The target is a 2Fe-2S ferredoxin-type domain-containing protein from Rhabditida.

Target sequence: MWKNLLSTTPKLLRQLIQHRPYSSESAVKVTFKTRTGDIAATGQLGESLLDVVINNDLPLDGFGACEGTVACCTCHVILNPEHFNRLAEASEEEMDMLDLAPALDDYSRLGCQVVLTKADKPEITVVVPDETRDARTL

Starting antibody Fv, with VH and VL each numbered sequentially: VH: EVQLVQSGAEVKKPGSSVKVSCKASGGSISMLAISWVRQAPGQGLEWMGVILQLLGILNYAQKFQGRVTITADESTSTAYMELSSLRSEDTAVYYCARLRGYRSWFTSWGQGTLVTVSS VL: NFMLTQPHSVSESPGKTVTISCTRSSGSIGDRPVQWYQQRPGSAPTTVIYENNKRPSGVPDRFSGSIDSSSNSASLTISGLKTEDEADYYCQSSDSDRDGVVFGGGTKLTVL

Every structure and outcome here is a computational prediction, not a measurement.

Would VH R98→K/VL K54→R likely loosen the binder's hold? VH R98 forms salt bridges with target D96 and D99, while VL K54 rests against target E89 and pairs with its charge.

Result: Yes, the predicted hold is far weaker, and the starting design remains the running best. The mutant has no reliable pose to inspect. Both swaps preserve charge, suggesting that side-chain shape matters too, but neither can be blamed individually.

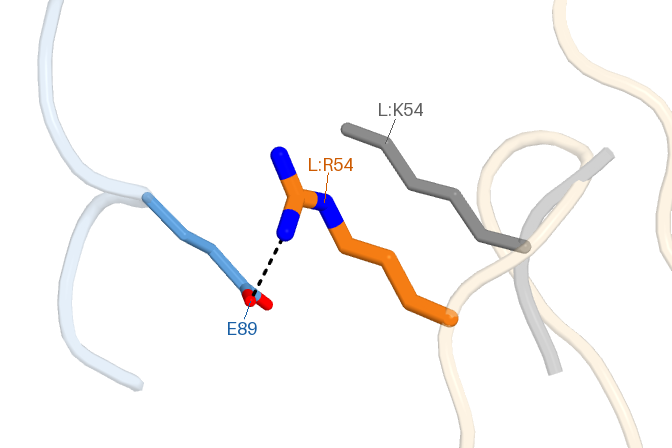
VL K54→R beside target E89, with the old side chain gray, the new one orange and the target blue. In every panel, a dashed line is a polar contact in that particular model; the text counts only contacts that most of the models share.

Does VH L55→F/VL D31→G hurt predicted binding? VH L55 nestles against target L100, P102 and R133, and VL D31 grazes target D106.

Result: Yes, predicted binding suffers badly, and the binder's placement becomes uncertain. The ring may crowd the site, or glycine may loosen CDR-L1, but the pair doesn't separate these possibilities.

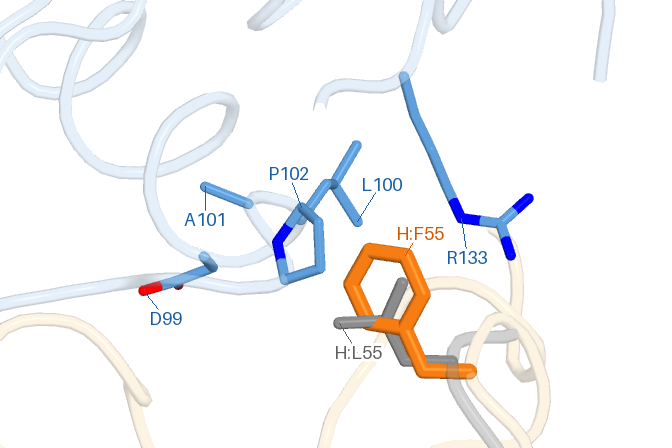
VH L55→F with target D99, L100, A101, P102 and R133.

Is predicted binding lower or higher after VH R103→L? This CDR-H3 arginine lies against target F84 and hydrogen-bonds to the backbone of target D106.

Result: Much lower, with no convincing modelled pose. Leucine offers a greasy surface, but its side chain cannot donate that hydrogen bond, a plausible cause of the drop.

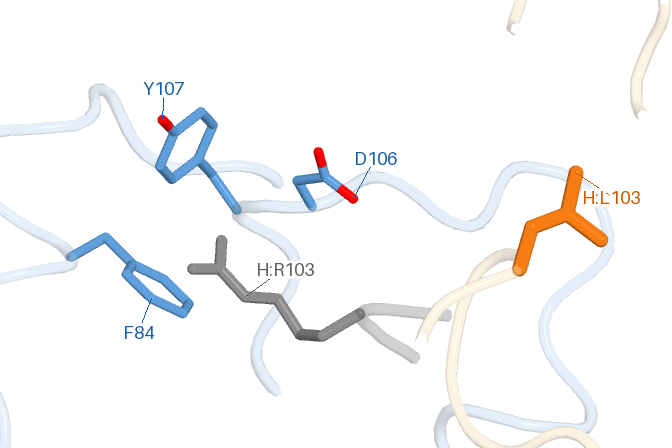
VH R103→L, laid onto the earlier design's pose, with target F84, D106 and Y107.

Is VH W105→R likely to hurt the interaction? The tryptophan, also in CDR-H3, has no consistent contact with the target.

Result: No, it is predicted to help, and this mutant becomes the running best. The arginine only brushes target E92 and M95, and VL K54 loses its salt bridge to target E89. Direct contacts don't explain the gain, though added positive charge may suit the acidic helix nearby.

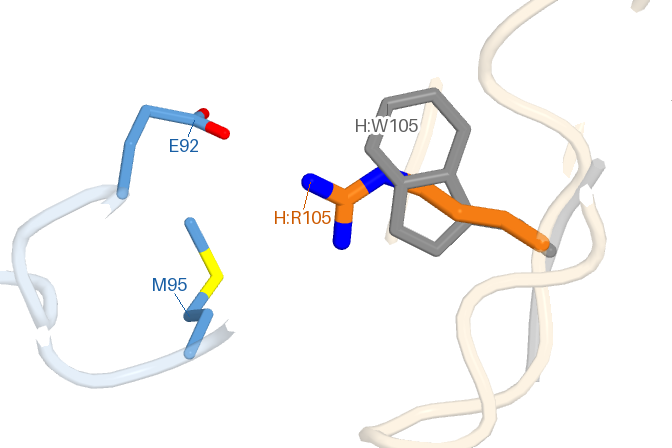
VH W105→R with target E92 and M95.

How does VH M31→L/VL R98→K compare with the running best in predicted affinity? VH M31, in CDR-H1, sits against target L100. VL R98, in CDR-L3, leans on target L104 and hydrogen-bonds to the target backbone at D99 and A101.

Result: It is predicted to do better, so both mutations carry forward. VH L31 only skims target L100, and VL K98 makes no lasting contact. VL R32 now packs against target D106, while VH L55 leaves target P102. VL D97 no longer touches target L104 or sits close to the like-charged D106. Less repulsion could explain the gain, but neither mutation can claim it alone.

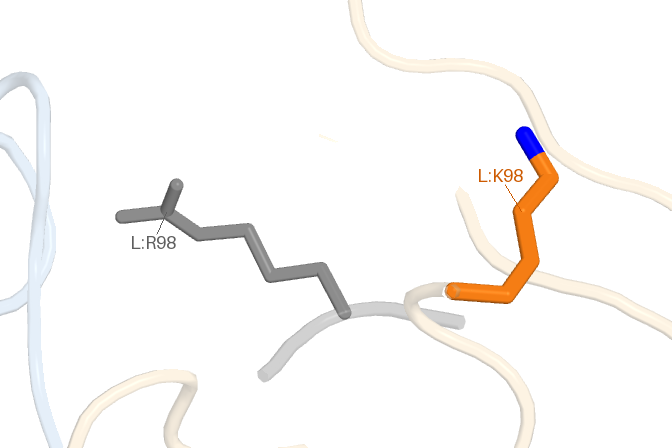
VL R98→K, with the old binder laid onto the new pose and no target residue close enough to draw.

Would VH R100→Y likely compromise the hold? This CDR-H3 arginine forms salt bridges with target E92, D96 and D99, and both packs against target M95 and hydrogen-bonds to its backbone.

Result: Yes, the predicted loss is severe, and no dependable pose emerges. A neutral ring probably cannot replace a positive group that ties together the acids along this helix.

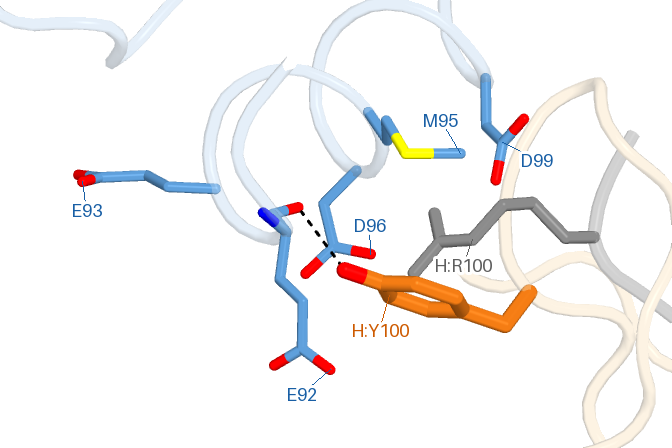
VH R100→Y with target E92, E93, M95, D96 and D99.

Does VH Y102→F/VH R103→L harm predicted binding? VH Y102 sits among target F84, M95, L98, L104 and S108. Its backbone hydrogen-bonds to target D99, and its hydroxyl to the backbone of target S108. VH R103 touches target F84 and D106, bonding to the latter's backbone.

Result: Yes, predicted binding falls sharply, leaving the pose unresolved. Both side chains lose their hydrogen-bonding groups. Since VH R103→L is already damaging alone, the cost of removing the tyrosine hydroxyl stays unknown.

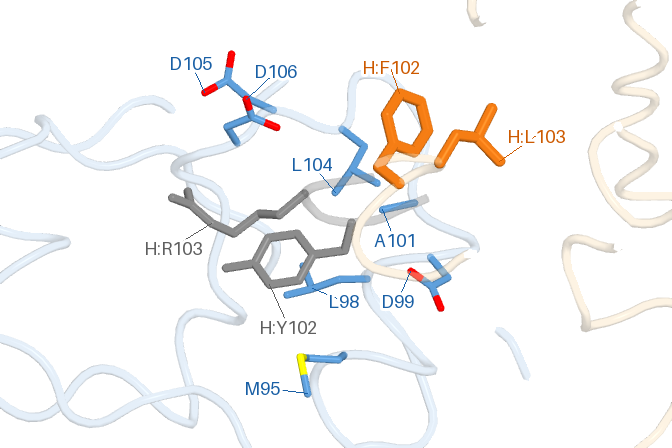
VH Y102→F/VH R103→L, laid onto the earlier design's pose, with target M95, L98, D99, A101 and L104 to D106.

Is modelled binding lower or higher after VL R32→N? This CDR-L1 arginine lies against D106 in a target loop and forms a salt bridge with it.

Result: Far lower in the prediction. Asparagine still hydrogen-bonds to target D106, and VH L31 settles against target L100. A short, neutral partner appears to be a poor substitute for the charge pair.

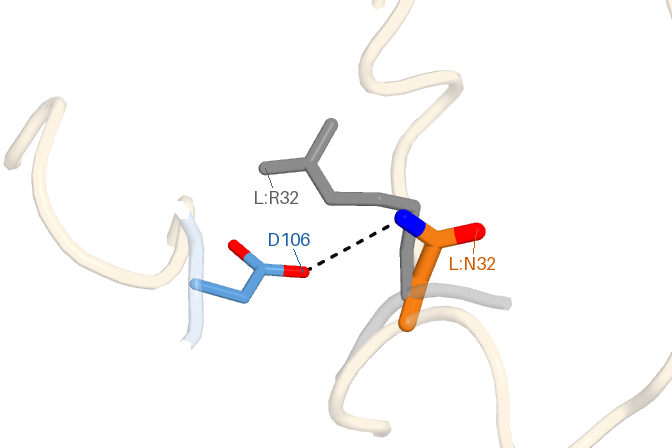
VL R32→N beside target D106.

Is VH R100→Q/VL Y50→F likely to weaken the interaction? VH R100 bridges target E92, D96 and D99, while the framework residue VL Y50 touches target E89 and hydrogen-bonds to it.

Result: Yes, it is predicted to weaken it greatly. Glutamine keeps only a hydrogen bond to target D96, and phenylalanine has no stable contact. VH R98 loses its bridge to target D99 and VL P33 leaves target D106, although VL K54 regains its bridge to target E89. Lost charge at VH position 100 would fit the tyrosine result there, but the VL mutation may contribute.

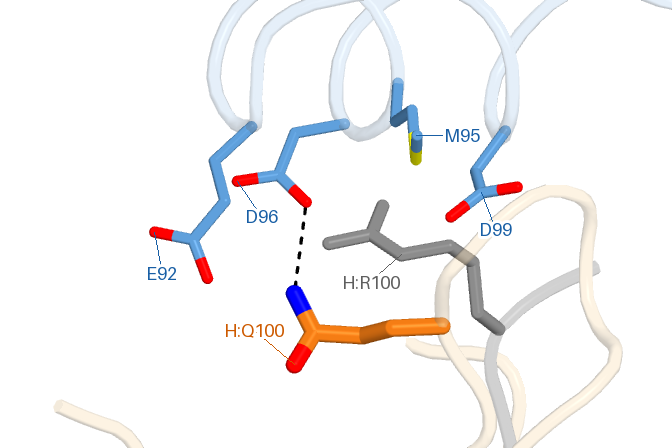
VH R100→Q with target E92, M95, D96 and D99.

How does VH R103→N measure up to the running best? The arginine spans target F84 and D106, with a hydrogen bond to the D106 backbone.

Result: Its predicted affinity falls far short, with no trustworthy pose. Asparagine can donate hydrogen bonds, so polarity alone seems insufficient. Arginine's reach or charge, both missing from leucine too, probably matters.

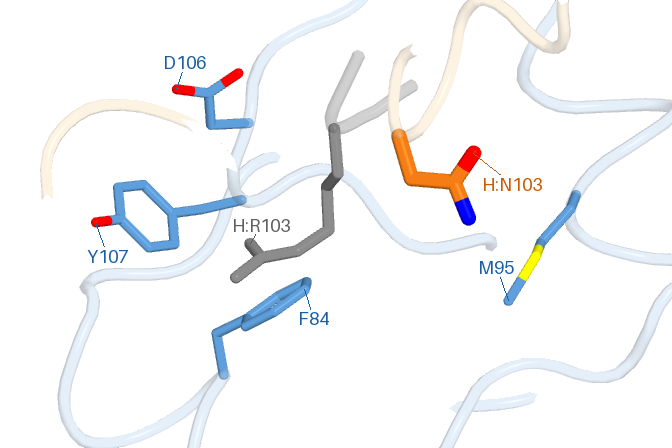
VH R103→N with target F84, M95, D106 and Y107.

Would VL K54→R alone likely loosen the hold? In the running best, this CDR-L2 lysine makes only glancing contact with target E89.

Result: Unlikely; the predicted hold stays about the same, and the lysine is retained. Arginine also just grazes target E89, while VH L54 and VH L55 lose contact with target L138 and R133, respectively. This points to VH R98→K as the costly half of the first mutant, though the background has since changed.

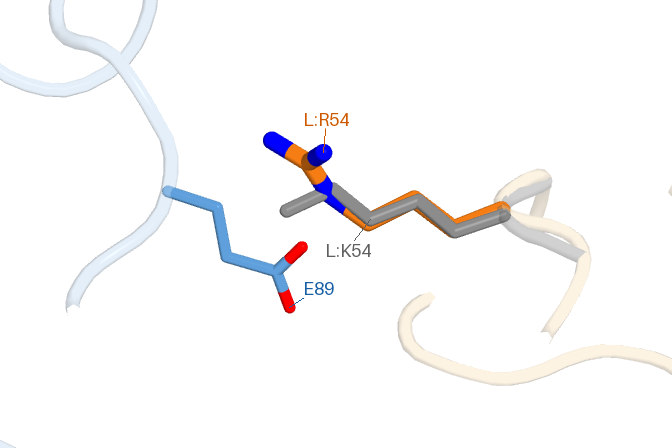
VL K54→R beside target E89.

Does VH R98→M hurt predicted binding? This arginine at the base of CDR-H3 pairs with target D96 and D99.

Result: Yes, binding is expected to suffer heavily, and the binder cannot be placed with confidence. Methionine is long but cannot form salt bridges. Together with the earlier lysine mutant, this suggests a need for arginine's broad, charged tip.

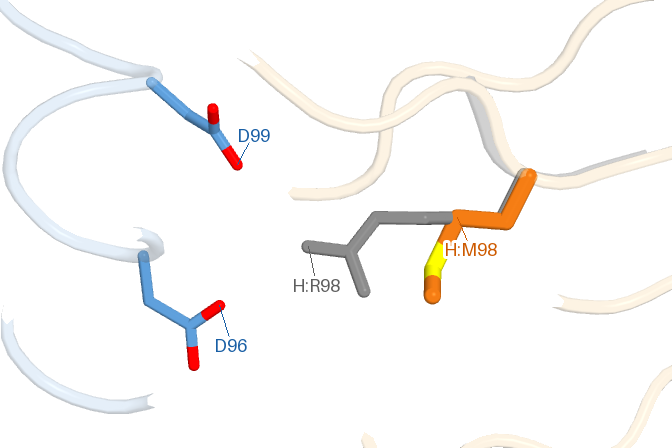
VH R98→M, laid onto the earlier design's pose, with target D96 and D99.

Does predicted binding fall or rise after VH R103→T? At stake again are packing against target F84 and D106 and the hydrogen bond to the D106 backbone.

Result: It falls steeply, with no clear computed pose. Threonine, like leucine and asparagine, is shorter than arginine and uncharged, so it probably cannot serve both target residues at once.

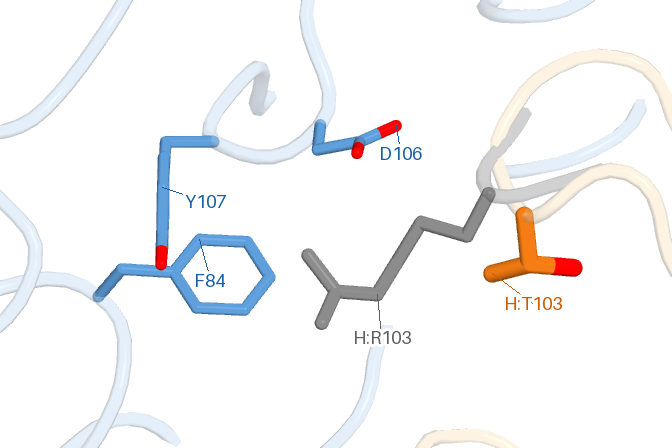
VH R103→T, laid onto the earlier design's pose, with target F84, D106 and Y107.

Is VH Y102→K likely to harm the interaction? The tyrosine fills the largely hydrophobic patch of target F84, M95, L98, L104 and S108, with hydrogen bonds to target D99 and S108.

Result: Yes, the predicted harm is large. Lysine retains only the contact with target L104. VH R100 loses its bond to the target M95 backbone, and VH R103 lets go of target F84 and the D106 backbone. New packing by VH L31 and VH L54 against target L100 doesn't compensate. The tyrosine likely anchors its neighbours as well as itself.

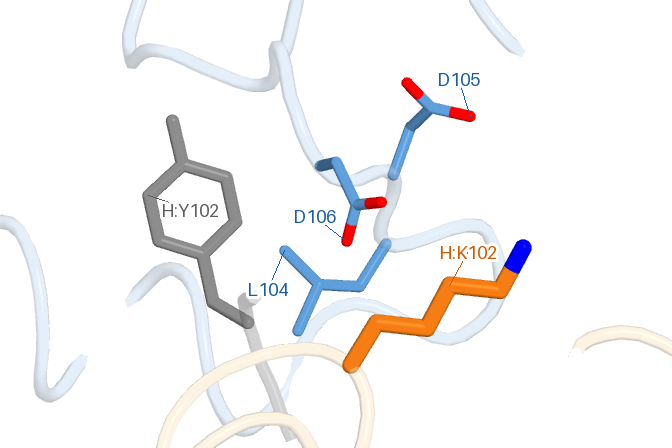
VH Y102→K, with the old binder laid onto the new pose, near target L104, D105 and D106.

How does VL D31→E compare with the running best? This CDR-L1 aspartate only just reaches target D106.

Result: Its predicted affinity is a close match, and the running best is unchanged. Glutamate likewise skims target D106. VH L54 trades target L138 for L100, and VH L55 leaves target R133. The acid's length seems to matter little at this edge of the site.

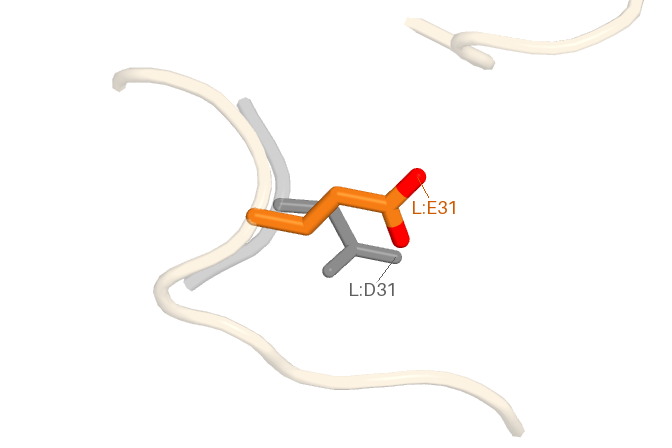
VL D31→E, with no target residue close enough to draw.

Would VH R105→Y likely compromise the hold? In the running best, this arginine lightly touches target M95.

Result: Yes, the predicted hold weakens, so arginine stays. Tyrosine touches target M95 just as lightly. VL K54 gains packing and a salt bridge with target E89, while VL Y50 loses its packing there. Arginine now outranks both tryptophan and tyrosine, which fits a longer-range attraction to the acidic surface.

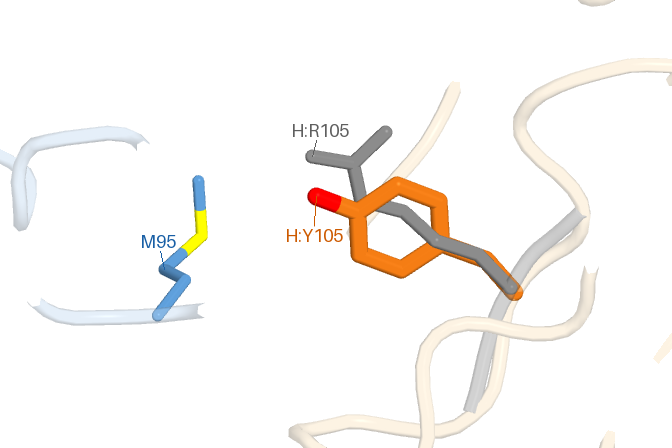
VH R105→Y beside target M95.

Does VH G101→R hurt predicted binding? This CDR-H3 glycine meets the target only through a hydrogen bond from its own backbone to target D99.

Result: No, it is predicted to help, and the mutant becomes the running best. Arginine keeps that bond, adds hydrogen bonds to the target backbone at D99 and A101, and lies against target D99 and L104. VH L31 and VH L54 gain packing against target L100, while VH L55 loses it with target R133 and VL Y50 with target E89. The new side chain takes over much the same contacts VL R98 makes in the starting design, a likely source of the gain.

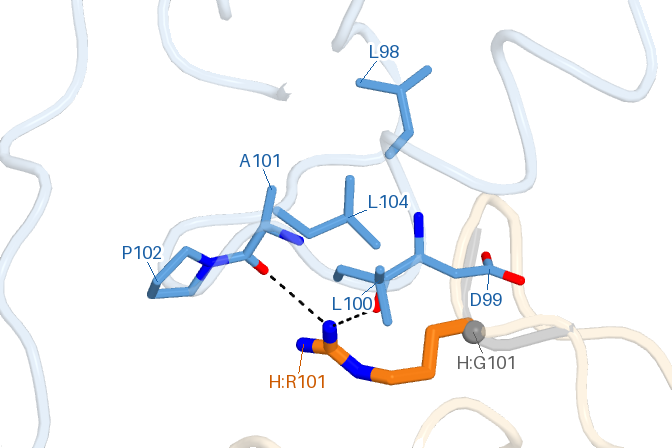
VH G101→R with target L98, D99, L100, A101, P102 and L104.

The overall best carries VH M31→L/VH G101→R/VH W105→R/VL R98→K. It is predicted to bind far better than the starting design, with a confidently modelled interface.

Final sequence: VH: EVQLVQSGAEVKKPGSSVKVSCKASGGSISLLAISWVRQAPGQGLEWMGVILQLLGILNYAQKFQGRVTITADESTSTAYMELSSLRSEDTAVYYCARLRRYRSRFTSWGQGTLVTVSS VL: NFMLTQPHSVSESPGKTVTISCTRSSGSIGDRPVQWYQQRPGSAPTTVIYENNKRPSGVPDRFSGSIDSSSNSASLTISGLKTEDEADYYCQSSDSDKDGVVFGGGTKLTVL

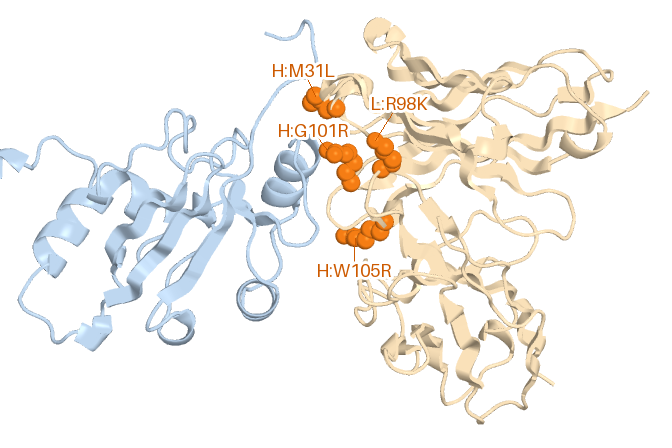
The whole final complex, with the target pale blue, the binder pale orange and side chains that differ from the start as orange spheres.

For this target, the predictions favor an arginine-rich CDR-H3 around a tyrosine anchor. VH R98 and VH R100 pair with the acidic helix bearing target E92, D96 and D99, with VH R105 adding positive charge nearby. VH Y102 fills the hydrophobic patch, flanked by VH R101 and VH R103, whose long side chains reach the target backbone. VL R32 supplies a salt bridge to target D106, and leucines at VH positions 31, 54 and 55 gather around target L100.

Conservative swaps at the rim, at VL positions 31 and 54, make little predicted difference. The changes to avoid are neutral replacements for VH R98, VH R100, VH R103 or VL R32, lysine in place of VH Y102, and an aromatic ring at VH position 105.